# Designing an antibody Fv against the Clp protease adapter ClpS

Target, bacterial ClpS: MAAPLTPAHAADLPGETRTLPAPQAEGSTRLDRPWKVVVWDDPINLMSYVAYVFQRLFGFSAEVANRKMREVHEEGSSVVATEARERAEFFVSRLHAYGLQATLEKVES

Starting Fv: VH: EVQLVQSGAEVKKPGSSVKVSCKASGGTLSNAIVSWVRQAPGQGLEWMGGIKPILGATNYAQKFQGRVTITADESTSTAYMELSSLRSEDTAVYYCARQDFAYYPAGFGLDSWGQGTLVTVSS VL: NFMLTQPHSVSESPGKTVTISCTRSSGSIGKGSVYWYQQRPGSAPTTVIYRNNERPSGVPDRFSGSIDSSSNSASLTISGLKTEDEADYYCQSRDSSTGNLVFGGGTKLTVL

Modelled complex:
Amino acid sequence: MAAPLTPAHAADLPGETRTLPAPQAEGSTRLDRPWKVVVWDDPINLMSYVAYVFQRLFGFSAEVANRKMREVHEEGSSVVATEARERAEFFVSRLHAYGLQATLEKVES
Amino acid sequence: EVQLVQSGAEVKKPGSSVKVSCKASGGTLSNAIVSWVRQAPGQGLEWMGGIKPILGATNYAQKFQGRVTITADESTSTAYMELSSLRSEDTAVYYCARQDFAYYPAGFGLDSWGQGTLVTVSS
Amino acid sequence: NFMLTQPHSVSESPGKTVTISCTRSSGSIGKGSVYWYQQRPGSAPTTVIYRNNERPSGVPDRFSGSIDSSSNSASLTISGLKTEDEADYYCQSRDSSTGNLVFGGGTKLTVL
């Protein structure tokens, strides 16, 4: 019997900061936010789980989260935020805690 | 640096099962995807499936669906692959390999490999 | 899954340059990262190229990787060949539709 693909856990991180500031709108880059947060596809994660994490962590609507998730699945990666370095590092760390593969990349490089 | 140490060689009869272990030392599996890849004598590498231990989530190649079970025990930093209903064509070296998904610039590649476990299936 | 096709074998003299190709049968080679593994006889594979053209620490700069979108292929190039480079080489990419890792058939490099 293959191990089941586990559905998303709404309570995976109980007590997580309730008021995470929303990331800057997708596709937009400000001069003071030169770091992209990039999520990469991998052989394990379920599409529904990825979309759940995007909603939970970035406050996306279900529509936006699903579009970003499809970018990950179809294009191999998606830019989910553009931030100052410290916030980008925070989001990358949180994505790793959810079991997603993520990097930060400077916009101009 | 994480090293992967696998259990020893096994000789099995057709129809039986084998379970190969893969222990991480010098690190944990919590930031990893662990894949199992086999290589029949004189043949190439064949991905069987993988696990993300932090989630307990698995994915299996279609060819092995229904015969392979991949598990992990985070408390011992050990992953396992069990292959059932063995046939002579399952004779191969079985590798575990891991990808650290939290390390920059990690990607979809396998960045650490175990030493391999020879499983021989014969009557 | 798509297939990754490699030449069965290649050979070249010490000091020369060899290129090993890896052609993807369907879908774009550029949609996924390509990895290259070296496997010496009797040993486990080791990574020599990750994410198309990057080298892990400890891999000499005479190993390089590239992508050619027009032929839908990746290449591993080894310059200044040494006898210790004699090994089997595998490319690998990911099939996004299944999540599977796909290996090429492997290339035996002989250094004569």

Numbering runs sequentially along each chain. Antibody residues are labelled heavy or light, and all others belong to ClpS. Structures and effects on binding are computed throughout, not measured.

The site includes strand residue Trp40, the loop from Asp41 to Asn45, and a helix running through His96 into the Gly99–Gln101 loop. Heavy CDR-H1 and CDR-H2 meet Asp42 and Ile44, while CDR-H3 reaches from Trp40 to His96 and Gln101. The light chain touches Trp40 through Pro43, along with His73 and Glu75.

Step 1. The mutations are heavy Ala106→Ser and Phe108→Gly with light Gly30→Ser and Lys31→Arg. In the parent, the best design so far, the heavy Ala106 backbone hydrogen-bonds to Gln101 and heavy Phe108 rests against Trp40, Asp41 and Asp42. Light Lys31 forms a salt bridge with Glu75, while light Gly30 has no stable contact. Computed scoring places the variant far below the parent. No reliable pose emerges, and no single mutation can be blamed.

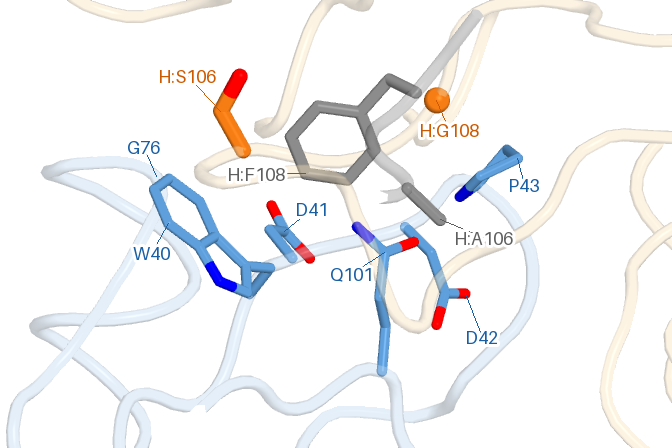
Heavy Phe108→Gly and Ala106→Ser are overlaid on the parent's pose near Trp40, Asp41, Asp42 and Gln101, with old side chains gray, new ones orange and target residues blue. Throughout, dashed lines are the polar contacts of just the one model drawn; a bond that most other predictions lack is treated as absent in the text.

Step 2. Heavy Lys52→Thr, Thr58→Val and Gly107→Tyr accompany light Arg51→Val. Heavy Lys52, in CDR-H2, pairs with Asp42, contacts Ile44 and Gly99, and hydrogen-bonds to Asn45 and the Gly99 backbone. Heavy Thr58 grazes Ile44, the heavy Gly107 backbone bonds to Gln101, and light Arg51 lies against Trp40. This sequence is predicted to bind far more loosely. It cannot be placed with confidence, perhaps because several contacts are disturbed together.

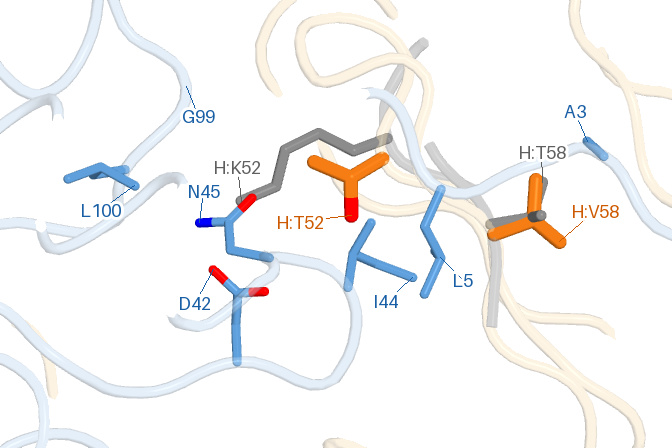
Heavy Lys52→Thr and Thr58→Val are overlaid on the parent's pose near Asp42, Ile44, Asn45 and Gly99.

Step 3. Light Asn52→Arg changes a CDR-L2 residue with no lasting target contact. Predicted affinity stays about level, and the parent is retained. The arginine finds no steady partner either, which probably explains why the added charge matters little.

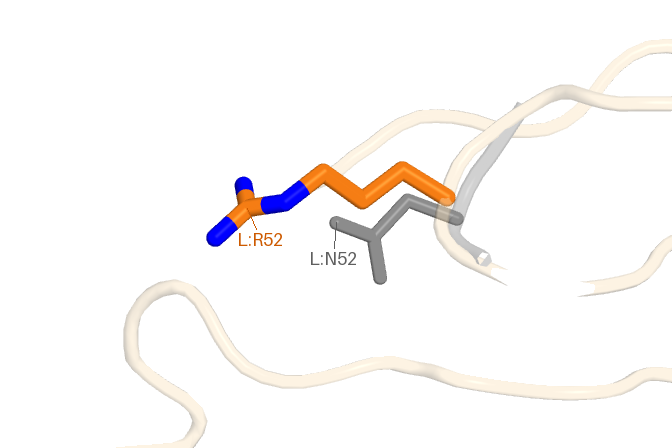
Light Asn52→Arg is shown with no target residue near enough to draw.

Step 4. Heavy Lys52→Ile, Ala57→Lys and Gln99→Ser come with light Ser96→Asn. Heavy Lys52 holds its network around Asp42, heavy Ala57 brushes Ile44, heavy Gln99 hydrogen-bonds to Gln101, and the light Ser96 backbone bonds to His73. The calculation ranks this combination far below the parent. Without a dependable pose, the cause remains unresolved.

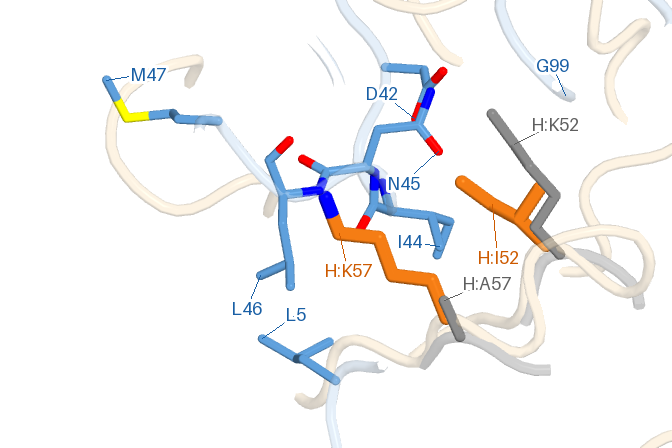
Heavy Lys52→Ile and Ala57→Lys are overlaid on the parent's pose near Asp42, Ile44, Asn45 and Gly99.

Step 5. Heavy Gly107→Pro and Phe108→Ser alter neighbours in CDR-H3. The glycine bonds to Gln101 through its backbone, and the phenylalanine covers Trp40, Asp41 and Asp42. The sequence is predicted to bind more tightly and becomes the parent. Proline now packs against Trp40 and Gln101, while serine only skims Gln101. The proline ring may replace some lost aromatic packing and stiffen the loop, although this step does not separate the two mutations.

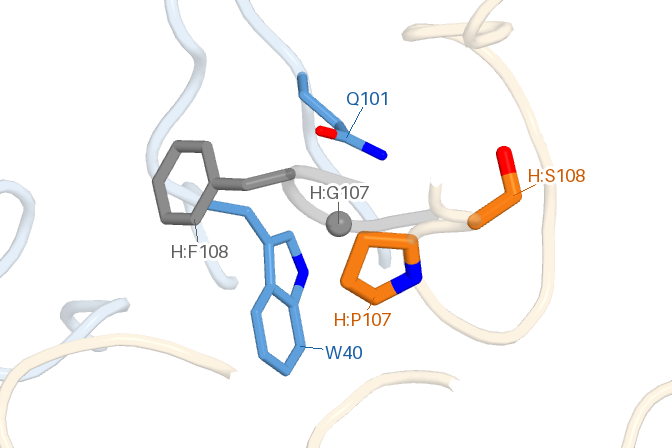
Heavy Gly107→Pro and Phe108→Ser appear beside Trp40 and Gln101.

Step 6. Heavy Lys52→Ile is paired with heavy Tyr103→Val. The lysine engages Asp42, Ile44 and Gly99, whereas the CDR-H3 tyrosine just reaches Thr103. Modelled affinity falls sharply. No trustworthy complex is available to show whether one mutation or the pairing is responsible.

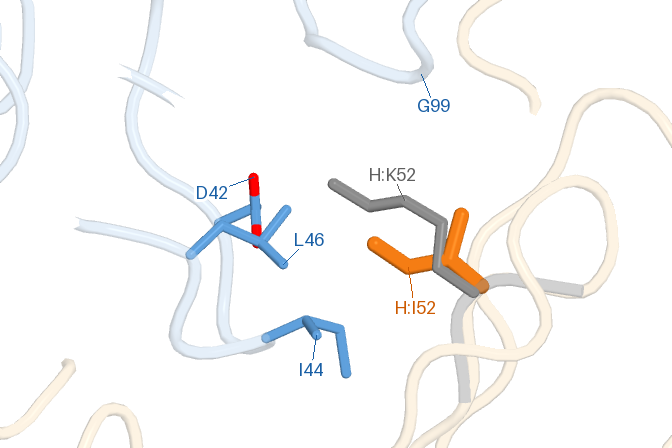
Heavy Lys52→Ile is overlaid on the parent's pose near Asp42, Ile44, Leu46 and Gly99.

Step 7. Heavy Phe101→Tyr and Pro107→Lys replace two CDR-H3 rings. The phenylalanine lies across His96, Gly99, Leu100 and Gln101, and the proline against Trp40 and Gln101. Computed scoring puts the pair far below the parent. Tyrosine keeps the same partners, but lysine makes no stable contact, and light Lys31 stops packing against Glu75. Losing the proline's packing is the likelier cause.

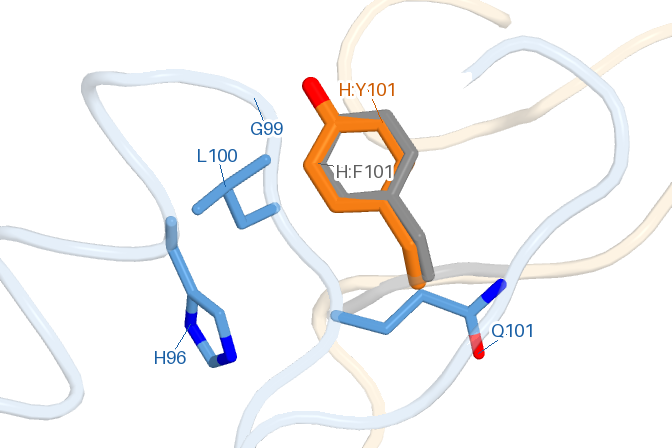
Heavy Phe101→Tyr appears with His96, Gly99, Leu100 and Gln101.

Step 8. Heavy Tyr103→Arg and Pro105→Ser join light Lys31→Arg and Ser96→Gly. Both heavy residues only graze Thr103, while light Lys31 pairs with Glu75 and light Ser96 rests on His73. This sequence is expected to bind more tightly, and all four mutations carry forward. Heavy Arg103 forms a salt bridge with Glu89, hydrogen-bonds to that residue's backbone and to Ser93, packs against Val92, and bonds backbone to backbone with Leu104. The other three new residues make only glancing contact. Elsewhere, heavy Ile54 gains Ala97, the heavy Asp100 backbone replaces heavy Gln99 in bonding to Gln101, and heavy Ala102 trades packing against His96 for a backbone hydrogen bond. A long cation reaching the helix's acidic residue plausibly helps, though its share is not isolated here.

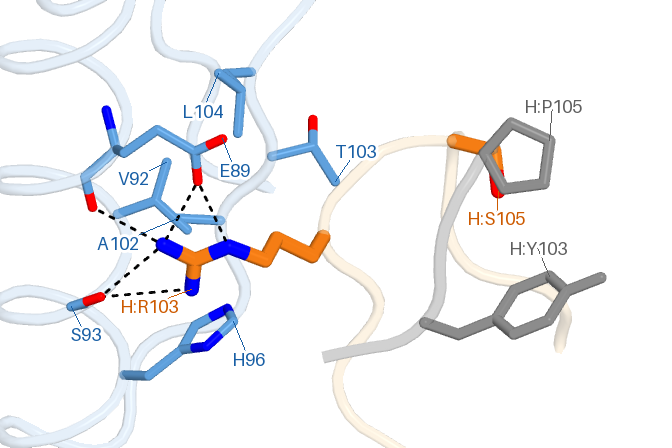
Heavy Tyr103→Arg and Pro105→Ser appear with Glu89, Val92, Ser93, Thr103 and Leu104.

Step 9. The mutations are heavy Gly50→Tyr, Asp100→Gln, Phe101→Leu and Arg103→Phe. The old residues respectively brush Ile44, bond through the backbone to Gln101, cover the His96–Gln101 patch, and engage the Glu89 helix. Predicted affinity drops steeply. No credible pose results; losing the salt bridge and an aromatic contact while adding bulk at a glycine may all contribute.

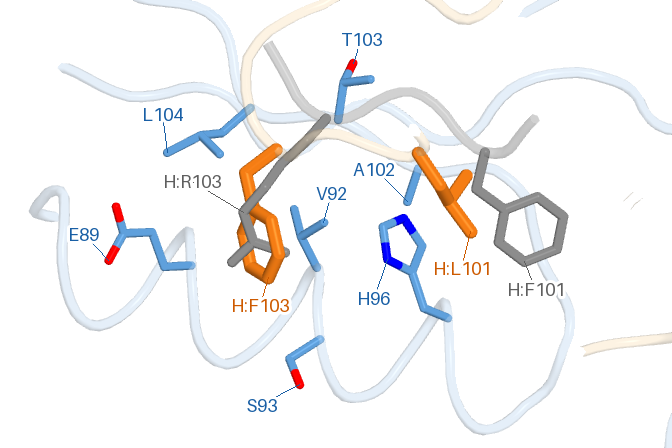
Heavy Arg103→Phe and Phe101→Leu appear with Glu89, Val92, Ser93, His96 and Leu104.

Step 10. Heavy Pro107→Lys, alone this time, replaces the ring lying against Trp40 and Gln101. The calculation places it far below the parent. Lysine again has no steady partner. Heavy Trp47 loses Pro43, heavy Leu55 loses Tyr49, and heavy Asp100 loses Gln101. New contacts from heavy Leu55 and Ala57 to Leu5, and from heavy Tyr104 to Arg85, apparently do not compensate. Such scattered changes suggest that the proline helps seat the whole interface.

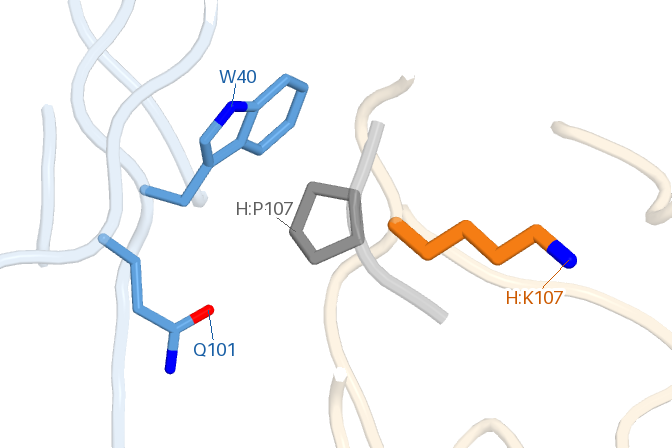
Heavy Pro107→Lys appears beside Trp40 and Gln101.

Step 11. Heavy Phe101→Asp comes with heavy Tyr104→Trp. The phenylalanine covers the His96–Gln101 patch, while the tyrosine hydrogen-bonds to Glu89 and packs against it and Leu104. The sequence is predicted to bind much more loosely. Its placement is uncertain, but burying a carboxylate and losing the tyrosine hydroxyl could each be costly.

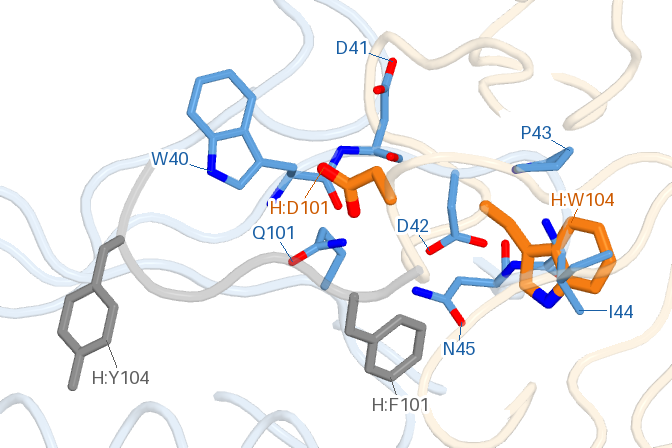
Heavy Tyr104→Trp and Phe101→Asp are overlaid on the parent's pose, with Trp40 through Asn45 and Gln101 drawn.

Step 12. Heavy Lys52→Trp replaces the side chain contacting Asp42, Ile44, Asn45 and Gly99. Computed affinity falls a long way, and no reliable pose is found. The rigid indole may be too large for the space between these two target loops.

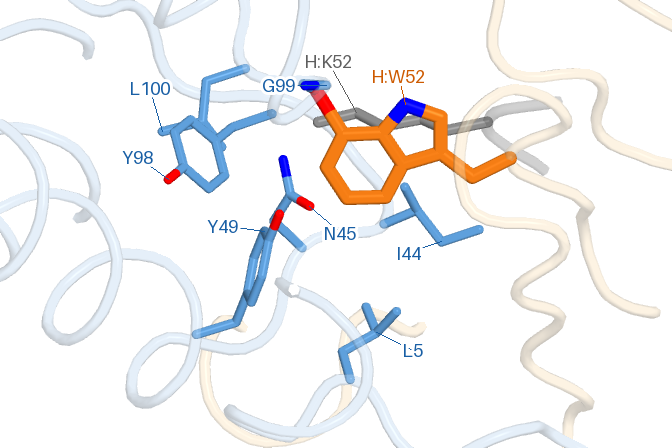
Heavy Lys52→Trp appears with Ile44, Asn45, Tyr49, Tyr98 and Gly99.

Step 13. Heavy Ile54→Phe enlarges a CDR-H2 residue resting on Ala97. Computed scoring leaves it roughly level with the parent, which is retained. Phenylalanine also contacts Ala97, while heavy Leu55 loses Tyr49. Either hydrophobic side chain seems adequate, with no evident return on the extra size.

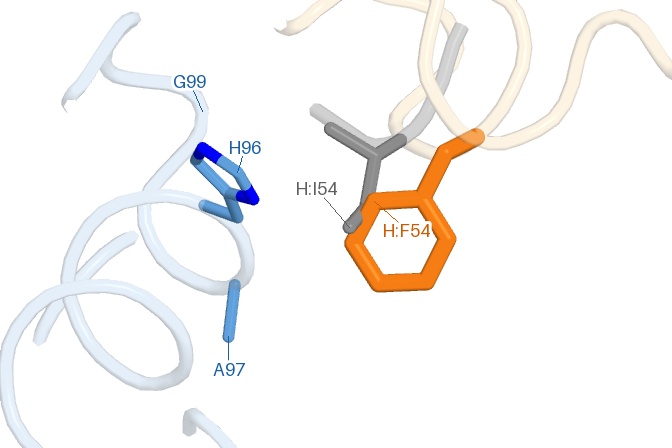
Heavy Ile54→Phe appears with His96, Ala97 and Gly99.

Step 14. Heavy Pro107→Arg accompanies light Gly99→Trp. The proline contacts Trp40 and Gln101, and the CDR-L3 glycine skims Asp42 and Pro43. This sequence is expected to bind far more loosely, and it has no convincing pose. The arginine may share lysine's difficulty at this position, and the tryptophan may crowd the target loop.

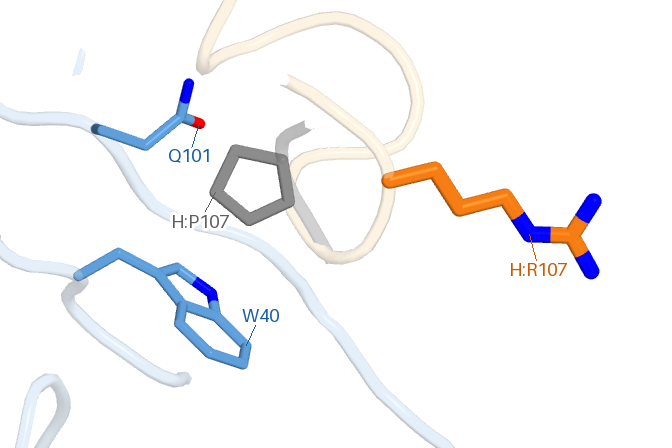
Heavy Pro107→Arg is overlaid on the parent's pose beside Trp40 and Gln101.

Step 15. Heavy Arg103→Trp replaces the residue engaging Glu89, Val92, Ser93 and Leu104. Predicted affinity falls. Tryptophan packs against all of these plus His96 and keeps the Leu104 backbone bond, but loses the salt bridge and the other hydrogen bonds. Heavy Ala102 loses a backbone bond to Gln101, and heavy Tyr104 gives up packing against Glu89 while gaining a bond to Arg85. Charge and hydrogen bonding appear to be worth more here than broad packing.

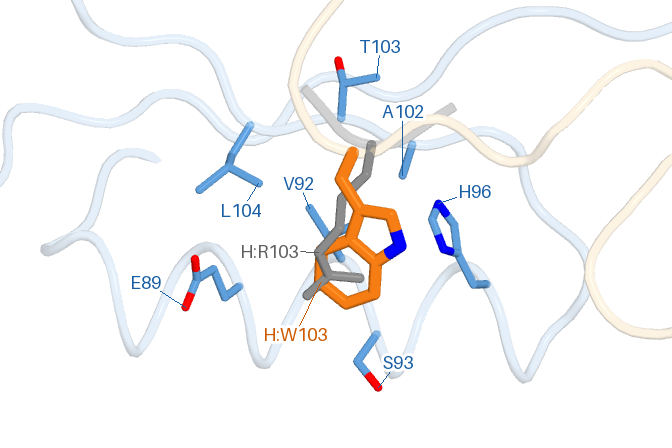
Heavy Arg103→Trp appears with Glu89, Val92, Ser93, His96 and Leu104.

Step 16. Heavy Phe101→Arg replaces the ring over His96, Gly99, Leu100 and Gln101. The calculation ranks it far below the parent and yields no dependable complex. Together with the aspartate variant, this suggests that the patch prefers a neutral ring to either charge.

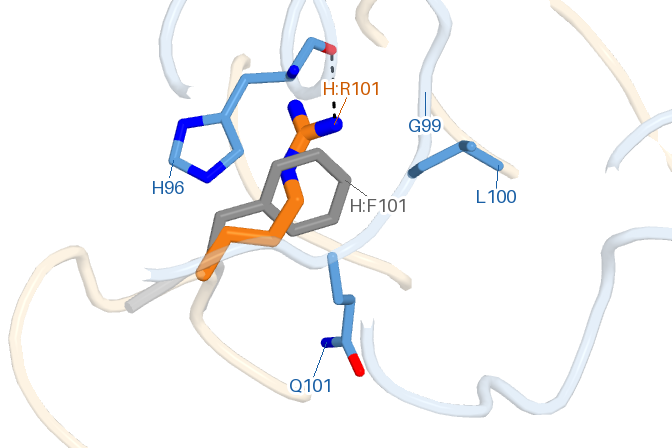
Heavy Phe101→Arg appears with His96, Gly99, Leu100 and Gln101.

Step 17. Heavy Lys52→Ile is made alone, replacing the residue that pairs with Asp42, bonds to Asn45 and Gly99, and lies against Ile44 and Gly99. The sequence is predicted to bind more tightly and becomes the parent. Isoleucine simply packs against Ile44, so the contacts alone do not explain the gain. Perhaps the lysine's polar bonds do not repay the cost of stripping water from its charge. The same mutation features in steps 4 and 6, where the losses probably reflect its companions or the earlier parents.

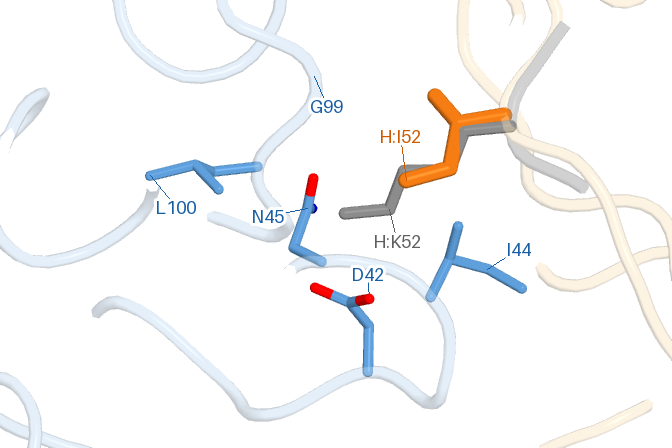
Heavy Lys52→Ile appears with Asp42, Ile44, Asn45, Gly99 and Leu100.

The best design overall is the product of step 17: VH: EVQLVQSGAEVKKPGSSVKVSCKASGGTLSNAIVSWVRQAPGQGLEWMGGIIPILGATNYAQKFQGRVTITADESTSTAYMELSSLRSEDTAVYYCARQDFARYSAPSGLDSWGQGTLVTVSS VL: NFMLTQPHSVSESPGKTVTISCTRSSGSIGRGSVYWYQQRPGSAPTTVIYRNNERPSGVPDRFSGSIDSSSNSASLTISGLKTEDEADYYCQSRDGSTGNLVFGGGTKLTVL

It carries heavy Lys52→Ile, Tyr103→Arg, Pro105→Ser, Gly107→Pro and Phe108→Ser, plus light Lys31→Arg and Ser96→Gly. It is predicted to bind far better than the starting Fv, with a confidently modelled interface.

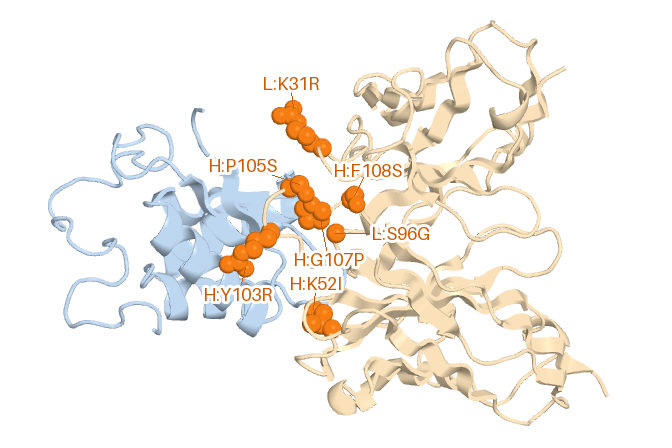
The final complex shows ClpS in pale blue and the Fv in pale orange, with side chains that differ from the start as orange spheres.

The predictions favor a CDR-H3 that engages three parts of ClpS. Heavy 101 suits a neutral aromatic ring over His96, Gly99 and Gln101. Heavy 103 suits an arginine reaching Glu89 and Ser93, with heavy Tyr104 also bonding to Glu89. Heavy 107 suits a proline against Trp40 and Gln101, tested here alongside serine at heavy 108.

In CDR-H2, they favor a moderately sized hydrophobic residue at heavy 52 against Ile44, and accept isoleucine or phenylalanine at heavy 54. Heavy Ile33 and Asn59 and light Arg51, Arg94 and Leu101 complete the modelled contact with Trp40 through Ile44, though none is tested alone.

They disfavor charge at heavy 101, long cations at heavy 107, and tryptophan at heavy 52 or 103. Each salt bridge needs its own test: the one to Glu89 appears valuable, whereas the one from heavy 52 to Asp42 is dispensable in the final design.